User: A lone tryptophan sits on a loop of Acetivibrio CheW, at a site it shares with acidic residues and hydrophobic strand residues. What makes an antibody Fv suit this surface?

The target sequence: MSQQYVIFKLNDKYFGVNIAHVMEIIWPQKVFKVPDTPPYVEGLINVRGKVFALLNLKEKFRLPDTKVMDEEAKMIIVMINSKTLAFMVDVVEEIISIEDEEIVAVSDSSLSHCKKYLKGTAKFGDRSILLIDFEPILNETQK

The starting Fv: VH: DVQLQESGPSLVKPSQTLSLTCSVTGDSITNDDWSWIRKFPGNRLEYMGYVFQDGSIFYNPSLKSRISITRDTSKNQYYLDLNSVTTEDTATYYCANIEGDYWGQGTLVTVSA VL: DIVLTQSPATLSVTPGNSVSLSCRASQSVYLFLHWYQQKSHESPRLLIKFVSIRESGIPSRFSGSGSGTDFTLSINSVETEDFGMYFCQQSVRKPMTFGGGTKLEIK

Modelled complex:
């Protein structure tokens, strides 16, 4: 069985999220800071009257925070079981189909701290794509 | 059901300011991002600028200091002012949300002496 | 600005036949490529967003494909209501830009 994934980059790494969980892909929005939140919470955004928590995935995944002020940066809003969150990405590239059988466990020891947020990895052409499962992240950030 | 309607003059003289209004019904303009688009004779379409729901504005660099976009949330309207027009500004002007799923009917503005 | 070049400028087709419309970008627009239809005396109508996702209410005979800089709108079994102008549009960078359009007309 294959599913479709939205492919995006954080730094030089490729990630994917199941398109069924993507609510919106938008230009960066104004961020309203909230005091006393974990370092990976950037604040809140207001999109068409709805409020979403904006996460810093680079911080959450302990990736270098290379400042990218490119015009190609976007925010992605995901929703699973009525829980939502948003995050900034360096670029959103395409939608691809990945067969479930092509997804393998993450073996890179440098990613041990974020394995619980990864469904696995898959190859697409010469790219290695880290597939994110946002449900654990949503459960940690939503009550 | 969101609806958009452009209004304003259909004839403007060179060097004057073209002023248009977009009236939005069915939702608050603070709930979406809005744009002005024009279609020239010969079917070329151009985004002129945007007003985002947080009130921030983007102007197409091709229009630079000639353009002003504003909004009035109490009237649920947003506005286009284009200064120092020439005959090259003759076009059909549309208001639309940035997502592109709501468009006004368009209004033809002719710039002629 | 990102230039979108559409070809052909005019495409004549007999209803019932299938056609493909091309859009090429001057640089990668990734998945931020959308297609609009505009019939005479009407406003543009969004058909397909993000390369391949049909808007609600758009017939399944319309489909989109492509990536990076090369994109195609396909219409299987063209109907008489499909004649008009078709524009591609990118939203990866501001200002957003449209292609020059393809006129689909009856053969």
């Amino acid at each position: 069985m294959s599913q479709q994934y939205v492919i995006f980059k954080l730094n030089d790494k490729y990630f994917g999220v199941n398109i069924a969980h993507v609510m919106e892909i938008i230009w960066p929005q104004k961020v309203f800071k909230v005091p006393d939140t974990p370092p990976y919470v950037e604040g809140l955004i207001n999109v068409r009257g709805k409020v979403f928590a904006l996460l810093n995935l680079k911080e959450k995944f302990r990736l270098p925070d290379t400042k990218v002020m490119d015009e190609e940066a976007k925010m992605i809003i995901v929703m699973i079981n009525s829980k939502t969150l948003a995050f900034m990405v360096d670029v959103v590239e395409e939608i691809i189909s990945i067969e479930d059988e092509e997804i393998v466990a993450v073996s890179d020891s440098s990613l041990s701290h974020c394995k619980k947020y990864l469904k696995g990895t898959a190859k697409f052409g010469d790219r290695s794509i880290l597939l994110i499962d946002f449900e654990p992240i949503l459960n940690e950030t939503q009550k | 059901d969101v609806q958009l309607q452009e209004s304003g003059p259909s004839l403007v003289k060179p060097s004057q300011t073209l002023s248009l209004t977009c009236s939005v019904t069915g939702d608050s303009i603070t709930n979406d991002d809005w744009s002005w688009i024009r279609k020239f004779p010969g079917n070329r379409l151009e985004y002129m600028g945007y007003v985002f729901q947080d009130g921030s504005i983007f102007y197409n660099p091709s229009l630079k200091s000639r353009i002003s976009i504003t909004r009035d949330t109490s009237k649920n309207q947003y506005y286009l002012d284009l200064n120092s027009v020439t005959t090259e500004d003759t076009a059909t002007y549309y208001c639309a949300n940035i997502e592109g799923d709501y468009w006004g009917q368009g209004t033809l503005v002719t710039v002629s002496a | 600005d990102i230039v979108l070049t559409q070809s052909p400028a005019t495409l004549s087709v007999t209803p019932g036949n299938s056609v493909s419309l091309s859009c090429r970008a001057s640089q990668s627009v990734y998945l931020f490529l959308h297609w609009y239809q505009q019939k005479s005396h009407e406003s543009p109508r969004l058909l397909i967003k993000f390369v391949s996702i049909r808007e609600s209410g758009i017939p399944s005979r319309f489909s989109g494909s492509g990536s990076g800089t090369d994109f195609t709108l396909s219409i299987n079994s063209v109907e008489t209501e499909d004649f008009g102008m078709y524009f591609c549009q990118q939203s990866v960078r501001k200002p957003m830009t449209f292609g020059g359009g393809t006129k689909l007309e009856i053969k």

Reply: All structures and outcomes here are modelled, so they are plausible but untested by experiment. Each round is compared with the reference, the best design so far. Numbering is sequential along each chain. HC and LC mark the antibody's heavy and light chains, and unmarked residues belong to the target.

User: What does HC Asn31Leu do in CDR-H1?

Reply: Predicted binding is unchanged, so the starting design remains the reference. Leucine rests against Arg48 as asparagine does, and the extra hydrophobicity brings no evident benefit.

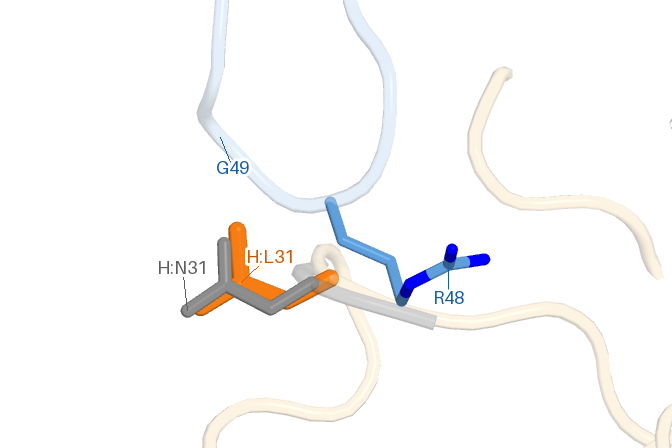
HC Asn31Leu beside Arg48 and Gly49, with the old side chain gray, the new one orange and target residues blue. In every panel, a dashed line is a polar contact in that particular model; the discussion ignores those that don't recur across predictions.

User: And LC Phe50Leu/Arg93Leu?

Reply: The pair is predicted to impair binding and is dropped. In CDR-L2, the ring of LC Phe50 lies against Ile25, which leucine only grazes. In CDR-L3, LC Leu93 still touches Glu71 but cannot form arginine's salt bridges to Glu71 and Glu72. Heavy-chain packing against Trp27 also goes. Either replacement could be responsible.

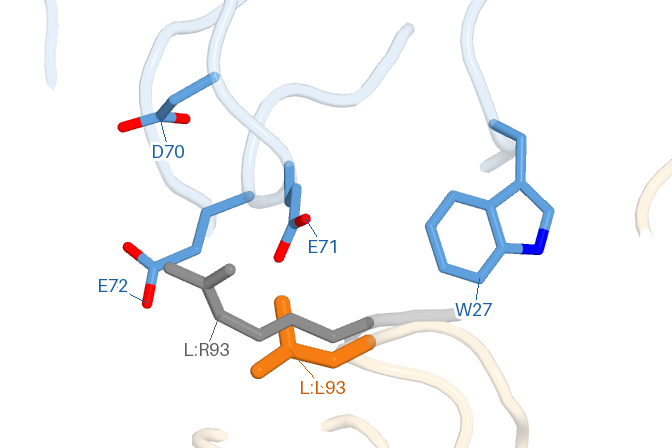
LC Arg93Leu with Trp27, Glu71 and Glu72.

User: What about LC Leu31Asn, in CDR-L1?

Reply: Predicted binding is far weaker, and leucine stays. It lies along the strand from Val92 to Ile95, with a backbone hydrogen bond to Glu93. With asparagine, the model cannot place the antibody reliably. A polar amide probably suits this partly hydrophobic surface poorly.

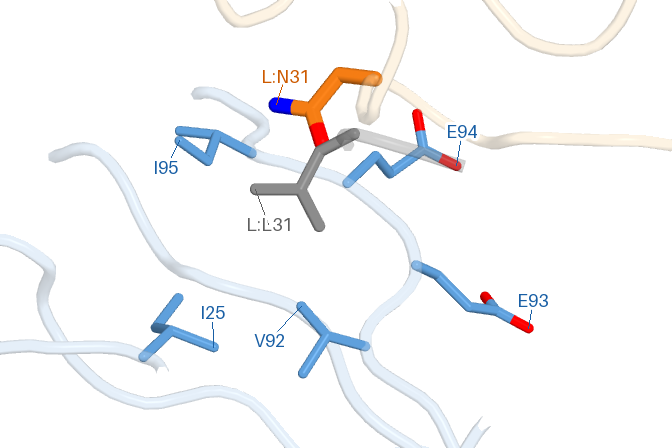
LC Leu31Asn with Ile25 and the strand from Val92 to Ile95.

User: How does HC Asp54Asn/LC Leu31Ile fare?

Reply: It is a poorer predicted binder and is set aside. In CDR-H2, HC Asn54 loses aspartate's faint contact with Lys30, along with the negative charge. LC Ile31 still meets Val92, Glu94 and Ile95, but loses contact with Glu93, including the backbone bond. This round cannot separate the effects.

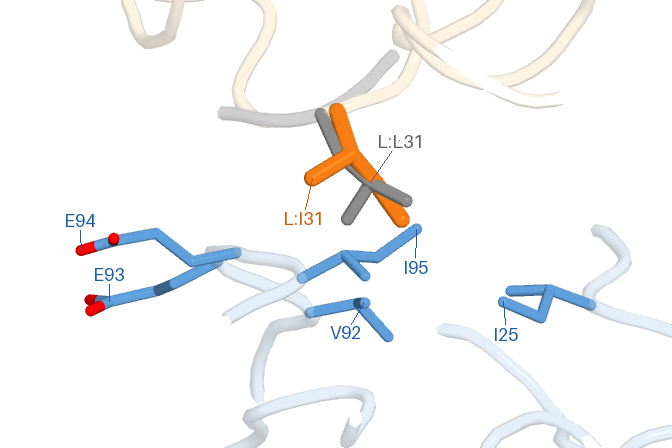
LC Leu31Ile with Ile25, Val92, Glu93, Glu94 and Ile95.

User: What happens with HC Asn31Trp?

Reply: Predicted binding is about the same, so asparagine stays. Tryptophan extends the contact from Arg48 to Gly49 and adds a backbone hydrogen bond with Arg48. The position appears tolerant, and more contact need not mean a better design.

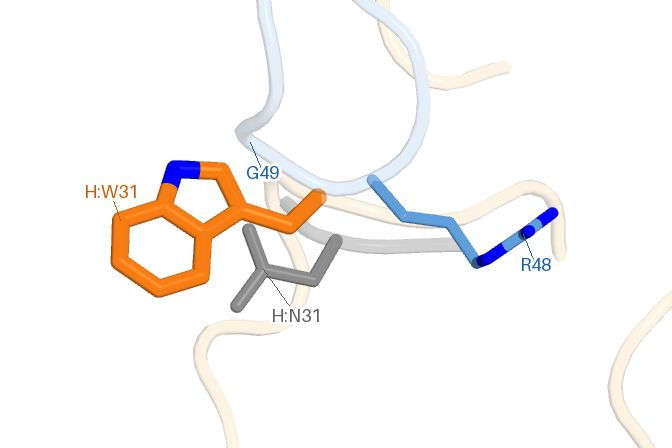
HC Asn31Trp next to Arg48 and Gly49.

User: And LC Val92Lys/Arg93Tyr, in CDR-L3?

Reply: The modelled interface deteriorates sharply, and neither is kept. LC Val92 rests against Glu72 and hydrogen-bonds through its backbone to Lys74, whereas lysine merely brushes the target's Val92. LC Tyr93 finds no stable partner, forfeiting the salt bridges to Glu71 and Glu72. Together, they seem to loosen the hold on this acidic loop.

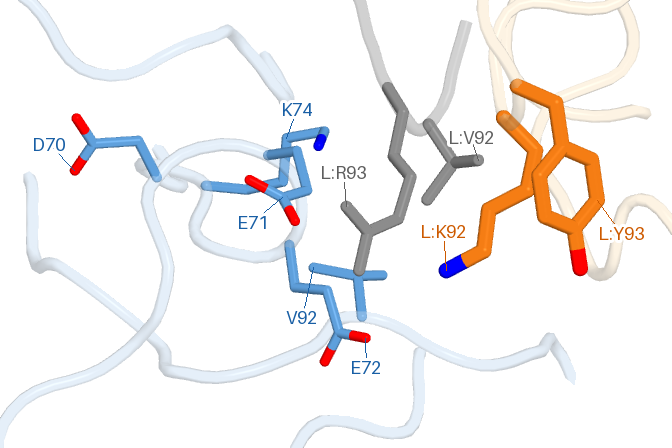
LC Val92Lys/Arg93Tyr with Glu71, Glu72, Lys74 and the target's Val92.

User: What does LC Tyr30Arg do in CDR-L1?

Reply: It is predicted to improve binding and becomes the reference. Tyrosine hydrogen-bonds to Glu72 and lies against Val91 and Glu93. Arginine retains that packing on Val91 and Glu93 and forms salt bridges with both glutamates, so charge complementarity is the likely gain. The backbone of LC Ser91 also acquires a hydrogen bond to Trp27.

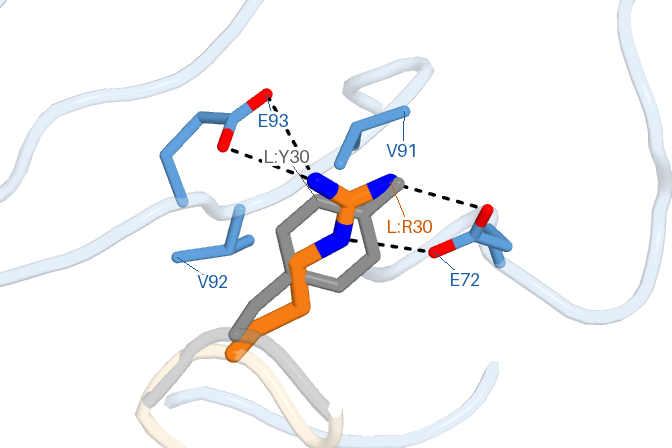
LC Tyr30Arg with Glu72, Val91 and Glu93.

User: What about LC Leu31Ile alone?

Reply: Predicted binding holds steady, and leucine is retained. Isoleucine keeps the contacts with Val92, Glu94 and Ile95 without the backbone bond to Glu93, so that bond seems dispensable here. This casts suspicion on HC Asp54Asn in the earlier pair, although the reference has since changed.

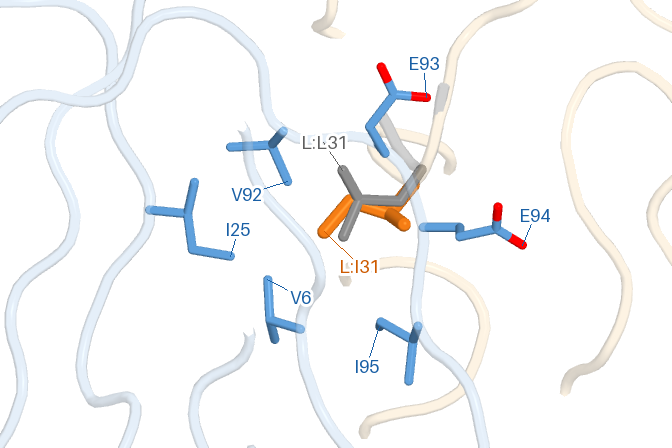
LC Leu31Ile with Val6, Ile25 and the strand from Val92 to Ile95.

User: How does HC Glu99Thr/LC Arg30Lys fare?

Reply: It is a much poorer predicted binder and is discarded. In CDR-H3, HC Glu99 sits near the like-charged Glu24 but forms a salt bridge with Arg48 in this reference. Threonine removes the repulsion and offers Arg48 a hydrogen bond instead. LC Lys30 loses the bridges to Glu72 and Glu93, bonding to the backbone of Val92. Lysine may lack the span of arginine's guanidinium group, though neither replacement is isolated.

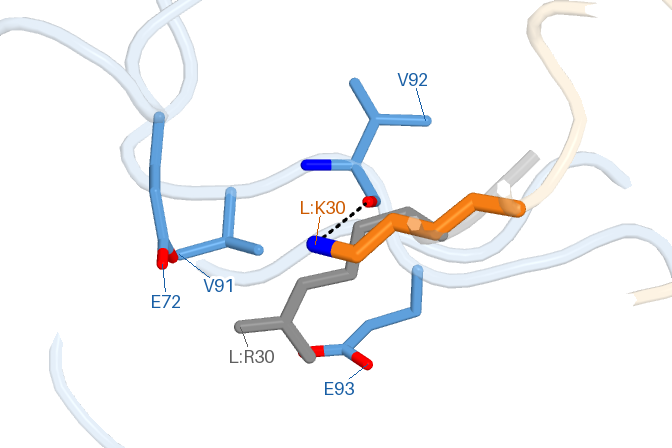
LC Arg30Lys with Glu72, Val91, Val92 and Glu93.

User: And LC Leu31Ala/Ile53Gly?

Reply: Predicted binding is much weaker, so the reference stands. LC Ala31 keeps the backbone bond to Glu93 but no longer reaches Val92. In CDR-L2, LC Gly53 gives up isoleucine's contact with the helix residue Ile19. Both remove hydrophobic bulk, which plausibly explains the loss.

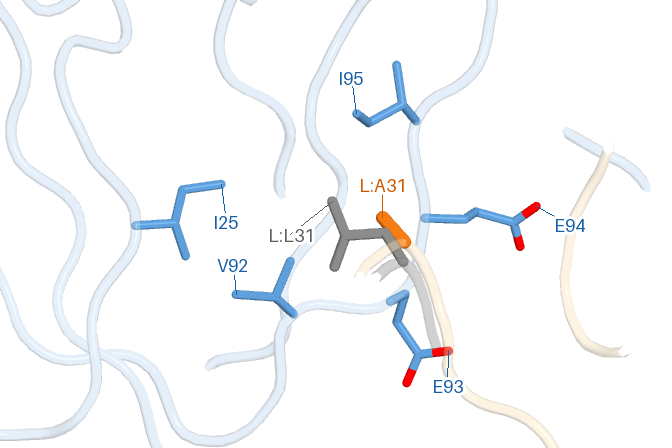
LC Leu31Ala with Ile25, Val92, Glu93, Glu94 and Ile95.

User: What happens with LC Val92Pro?

Reply: It is predicted to impair binding severely and is not kept. The backbone hydrogen bond to Lys74 disappears, and proline makes no lasting contact. CDR-L1 also loses its backbone bond to Glu93 and its packing against Ile25. Proline's constrained backbone may reshape CDR-L3 and shift the neighbouring loop.

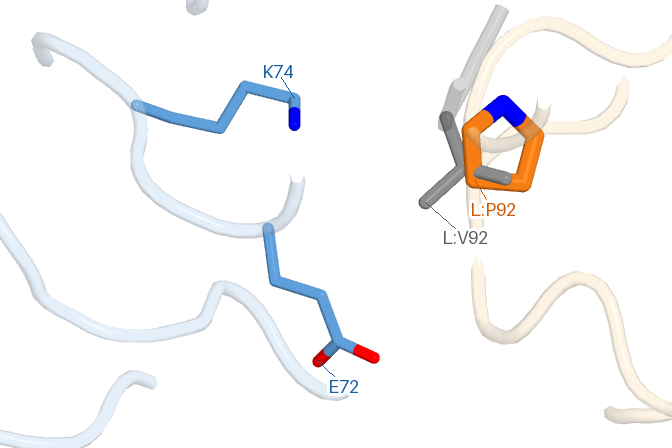
LC Val92Pro near Glu72 and Lys74.

User: What about HC Glu99Trp?

Reply: The modelled interface is no better or worse, and glutamate stays. Tryptophan removes the repulsion with Glu24 and settles against Ile26 and Arg48, while HC Asp101 takes over the salt bridge to Arg48. These gains may simply offset the lost glutamate bridge and the lost contact between HC Asp32 and Arg48.

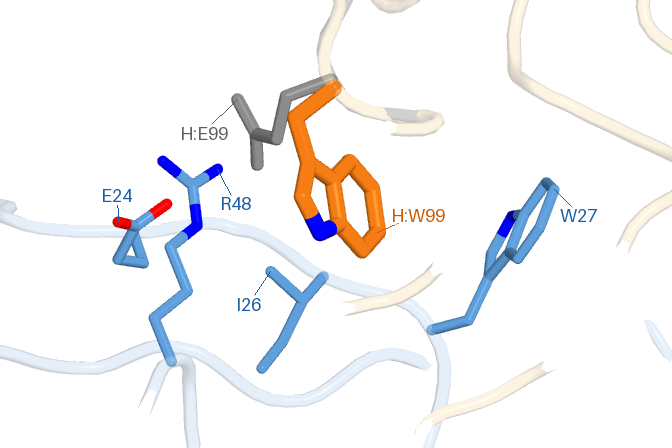
HC Glu99Trp with Glu24, Ile26, Trp27 and Arg48.

User: And LC Phe32Leu, in CDR-L1?

Reply: The modelled interface improves, making this the new reference. Phenylalanine touches Ile25, Lys74 and Val92, while leucine touches only Lys74, and some heavy-chain packing against Trp27 is lost. However, HC Asp33 gains a hydrogen bond to Gln29, and the LC Ser91 backbone gains one to Lys74. The smaller side chain may let the antibody settle differently, since its own contacts do not explain the gain.

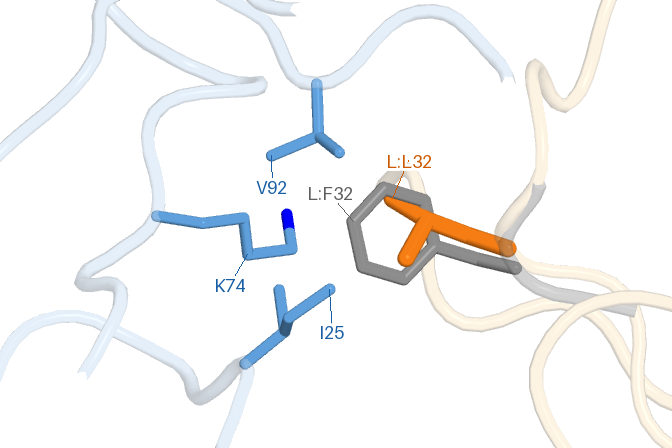
LC Phe32Leu with Ile25, Lys74 and Val92.

User: How does LC Leu31His/Leu32Thr fare?

Reply: Predicted binding is weaker, and both leucines stay. LC His31 keeps the backbone bond to Glu93 and touches Glu94 and Ile95, but loses Val92. LC Thr32 only skims Lys74 and Val92, and LC Arg93 loses its bridge to Glu71. These more polar residues probably fit less snugly, though their separate effects are unknown.

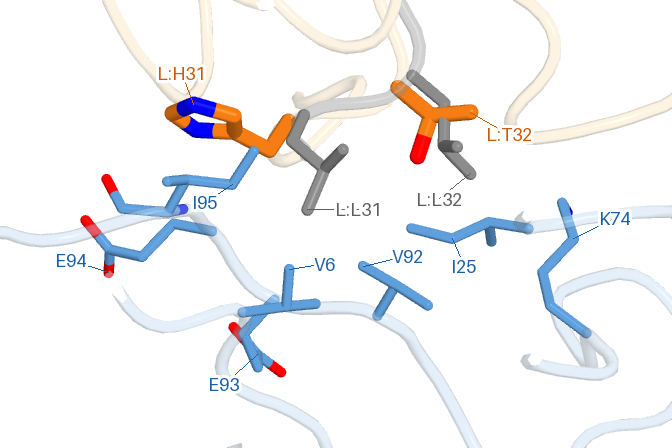
LC Leu31His/Leu32Thr with Ile25, Lys74 and the strand from Val92 to Ile95.

User: What does HC Asp33Leu do in CDR-H1?

Reply: It leaves predicted binding much as it is and is not adopted. Leucine gives up the hydrogen bond to Gln29 and only brushes Gln29 and Trp27, while HC Ile98 regains contact with Trp27. That hydrogen bond therefore looks replaceable.

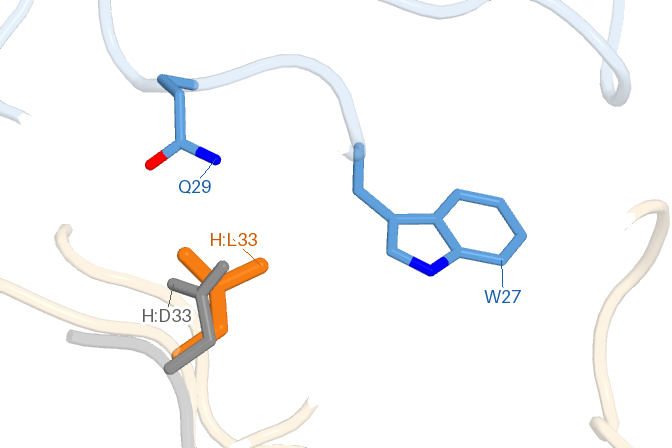
HC Asp33Leu beside Trp27 and Gln29.

User: And LC Lys94Val, in CDR-L3?

Reply: This is an equally good predicted binder, and the reference keeps lysine. Both side chains lie against Trp27, with some contacts gained and others lost elsewhere. The indole ring probably uses lysine's hydrocarbon portion, which valine can stand in for.

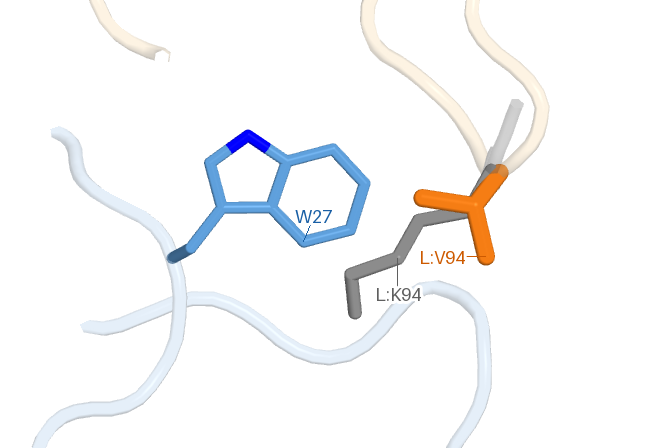
LC Lys94Val against Trp27.

User: What about LC Leu32Met/Ser52Gln?

Reply: Predicted binding is stronger, and both replacements enter the reference. LC Met32 preserves the contact with Lys74. In CDR-L2, serine hardly reaches Ile95, whereas the longer LC Gln52 lies against it and hydrogen-bonds to Gln4. LC Leu31 also trades packing against Glu93 for Ile95. Glutamine's reach is a plausible explanation, but methionine may contribute too.

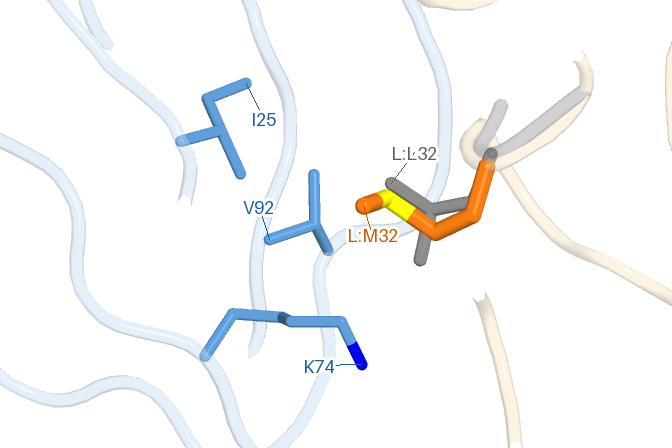
LC Leu32Met with Ile25, Lys74 and Val92.

User: Which design is best overall?

Reply: The one carrying LC Tyr30Arg/Phe32Met/Ser52Gln, with the heavy chain unchanged. Its predicted binding is far stronger than that of the starting Fv, and its interface is modelled with confidence.

Its sequence: VH: DVQLQESGPSLVKPSQTLSLTCSVTGDSITNDDWSWIRKFPGNRLEYMGYVFQDGSIFYNPSLKSRISITRDTSKNQYYLDLNSVTTEDTATYYCANIEGDYWGQGTLVTVSA VL: DIVLTQSPATLSVTPGNSVSLSCRASQSVRLMLHWYQQKSHESPRLLIKFVQIRESGIPSRFSGSGSGTDFTLSINSVETEDFGMYFCQQSVRKPMTFGGGTKLEIK

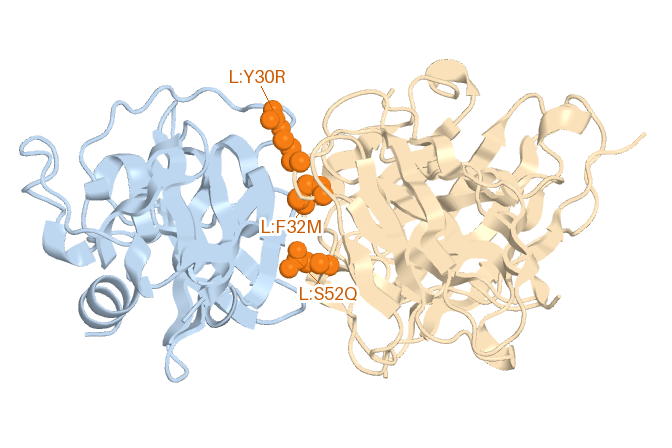
The final complex, with the target pale blue, the binder pale orange and side chains that differ from the start as orange spheres.

User: So what does this target want from a binder?

Reply: The predictions favor an interface carried mainly by the light chain. LC Arg30 and LC Arg93 face the acidic patch of Glu71, Glu72 and Glu93, while leucine or isoleucine at LC 31 covers the strand around Val92 and Ile95. Leucine or methionine suits LC 32, beside Lys74, with methionine seen only alongside LC Gln52, which reaches Gln4. The favored design also keeps LC Phe50 against Ile25, LC Ile53 against Ile19, and the backbone of LC Val92 bonded to Lys74.

HC 31, HC 33, HC 99 and LC 94 tolerate hydrophobic replacements without predicted gain. The clearest things to avoid are asparagine at LC 31 and proline at LC 92. Paired replacements also argue against giving up either arginine or trimming the light chain's hydrophobic contacts.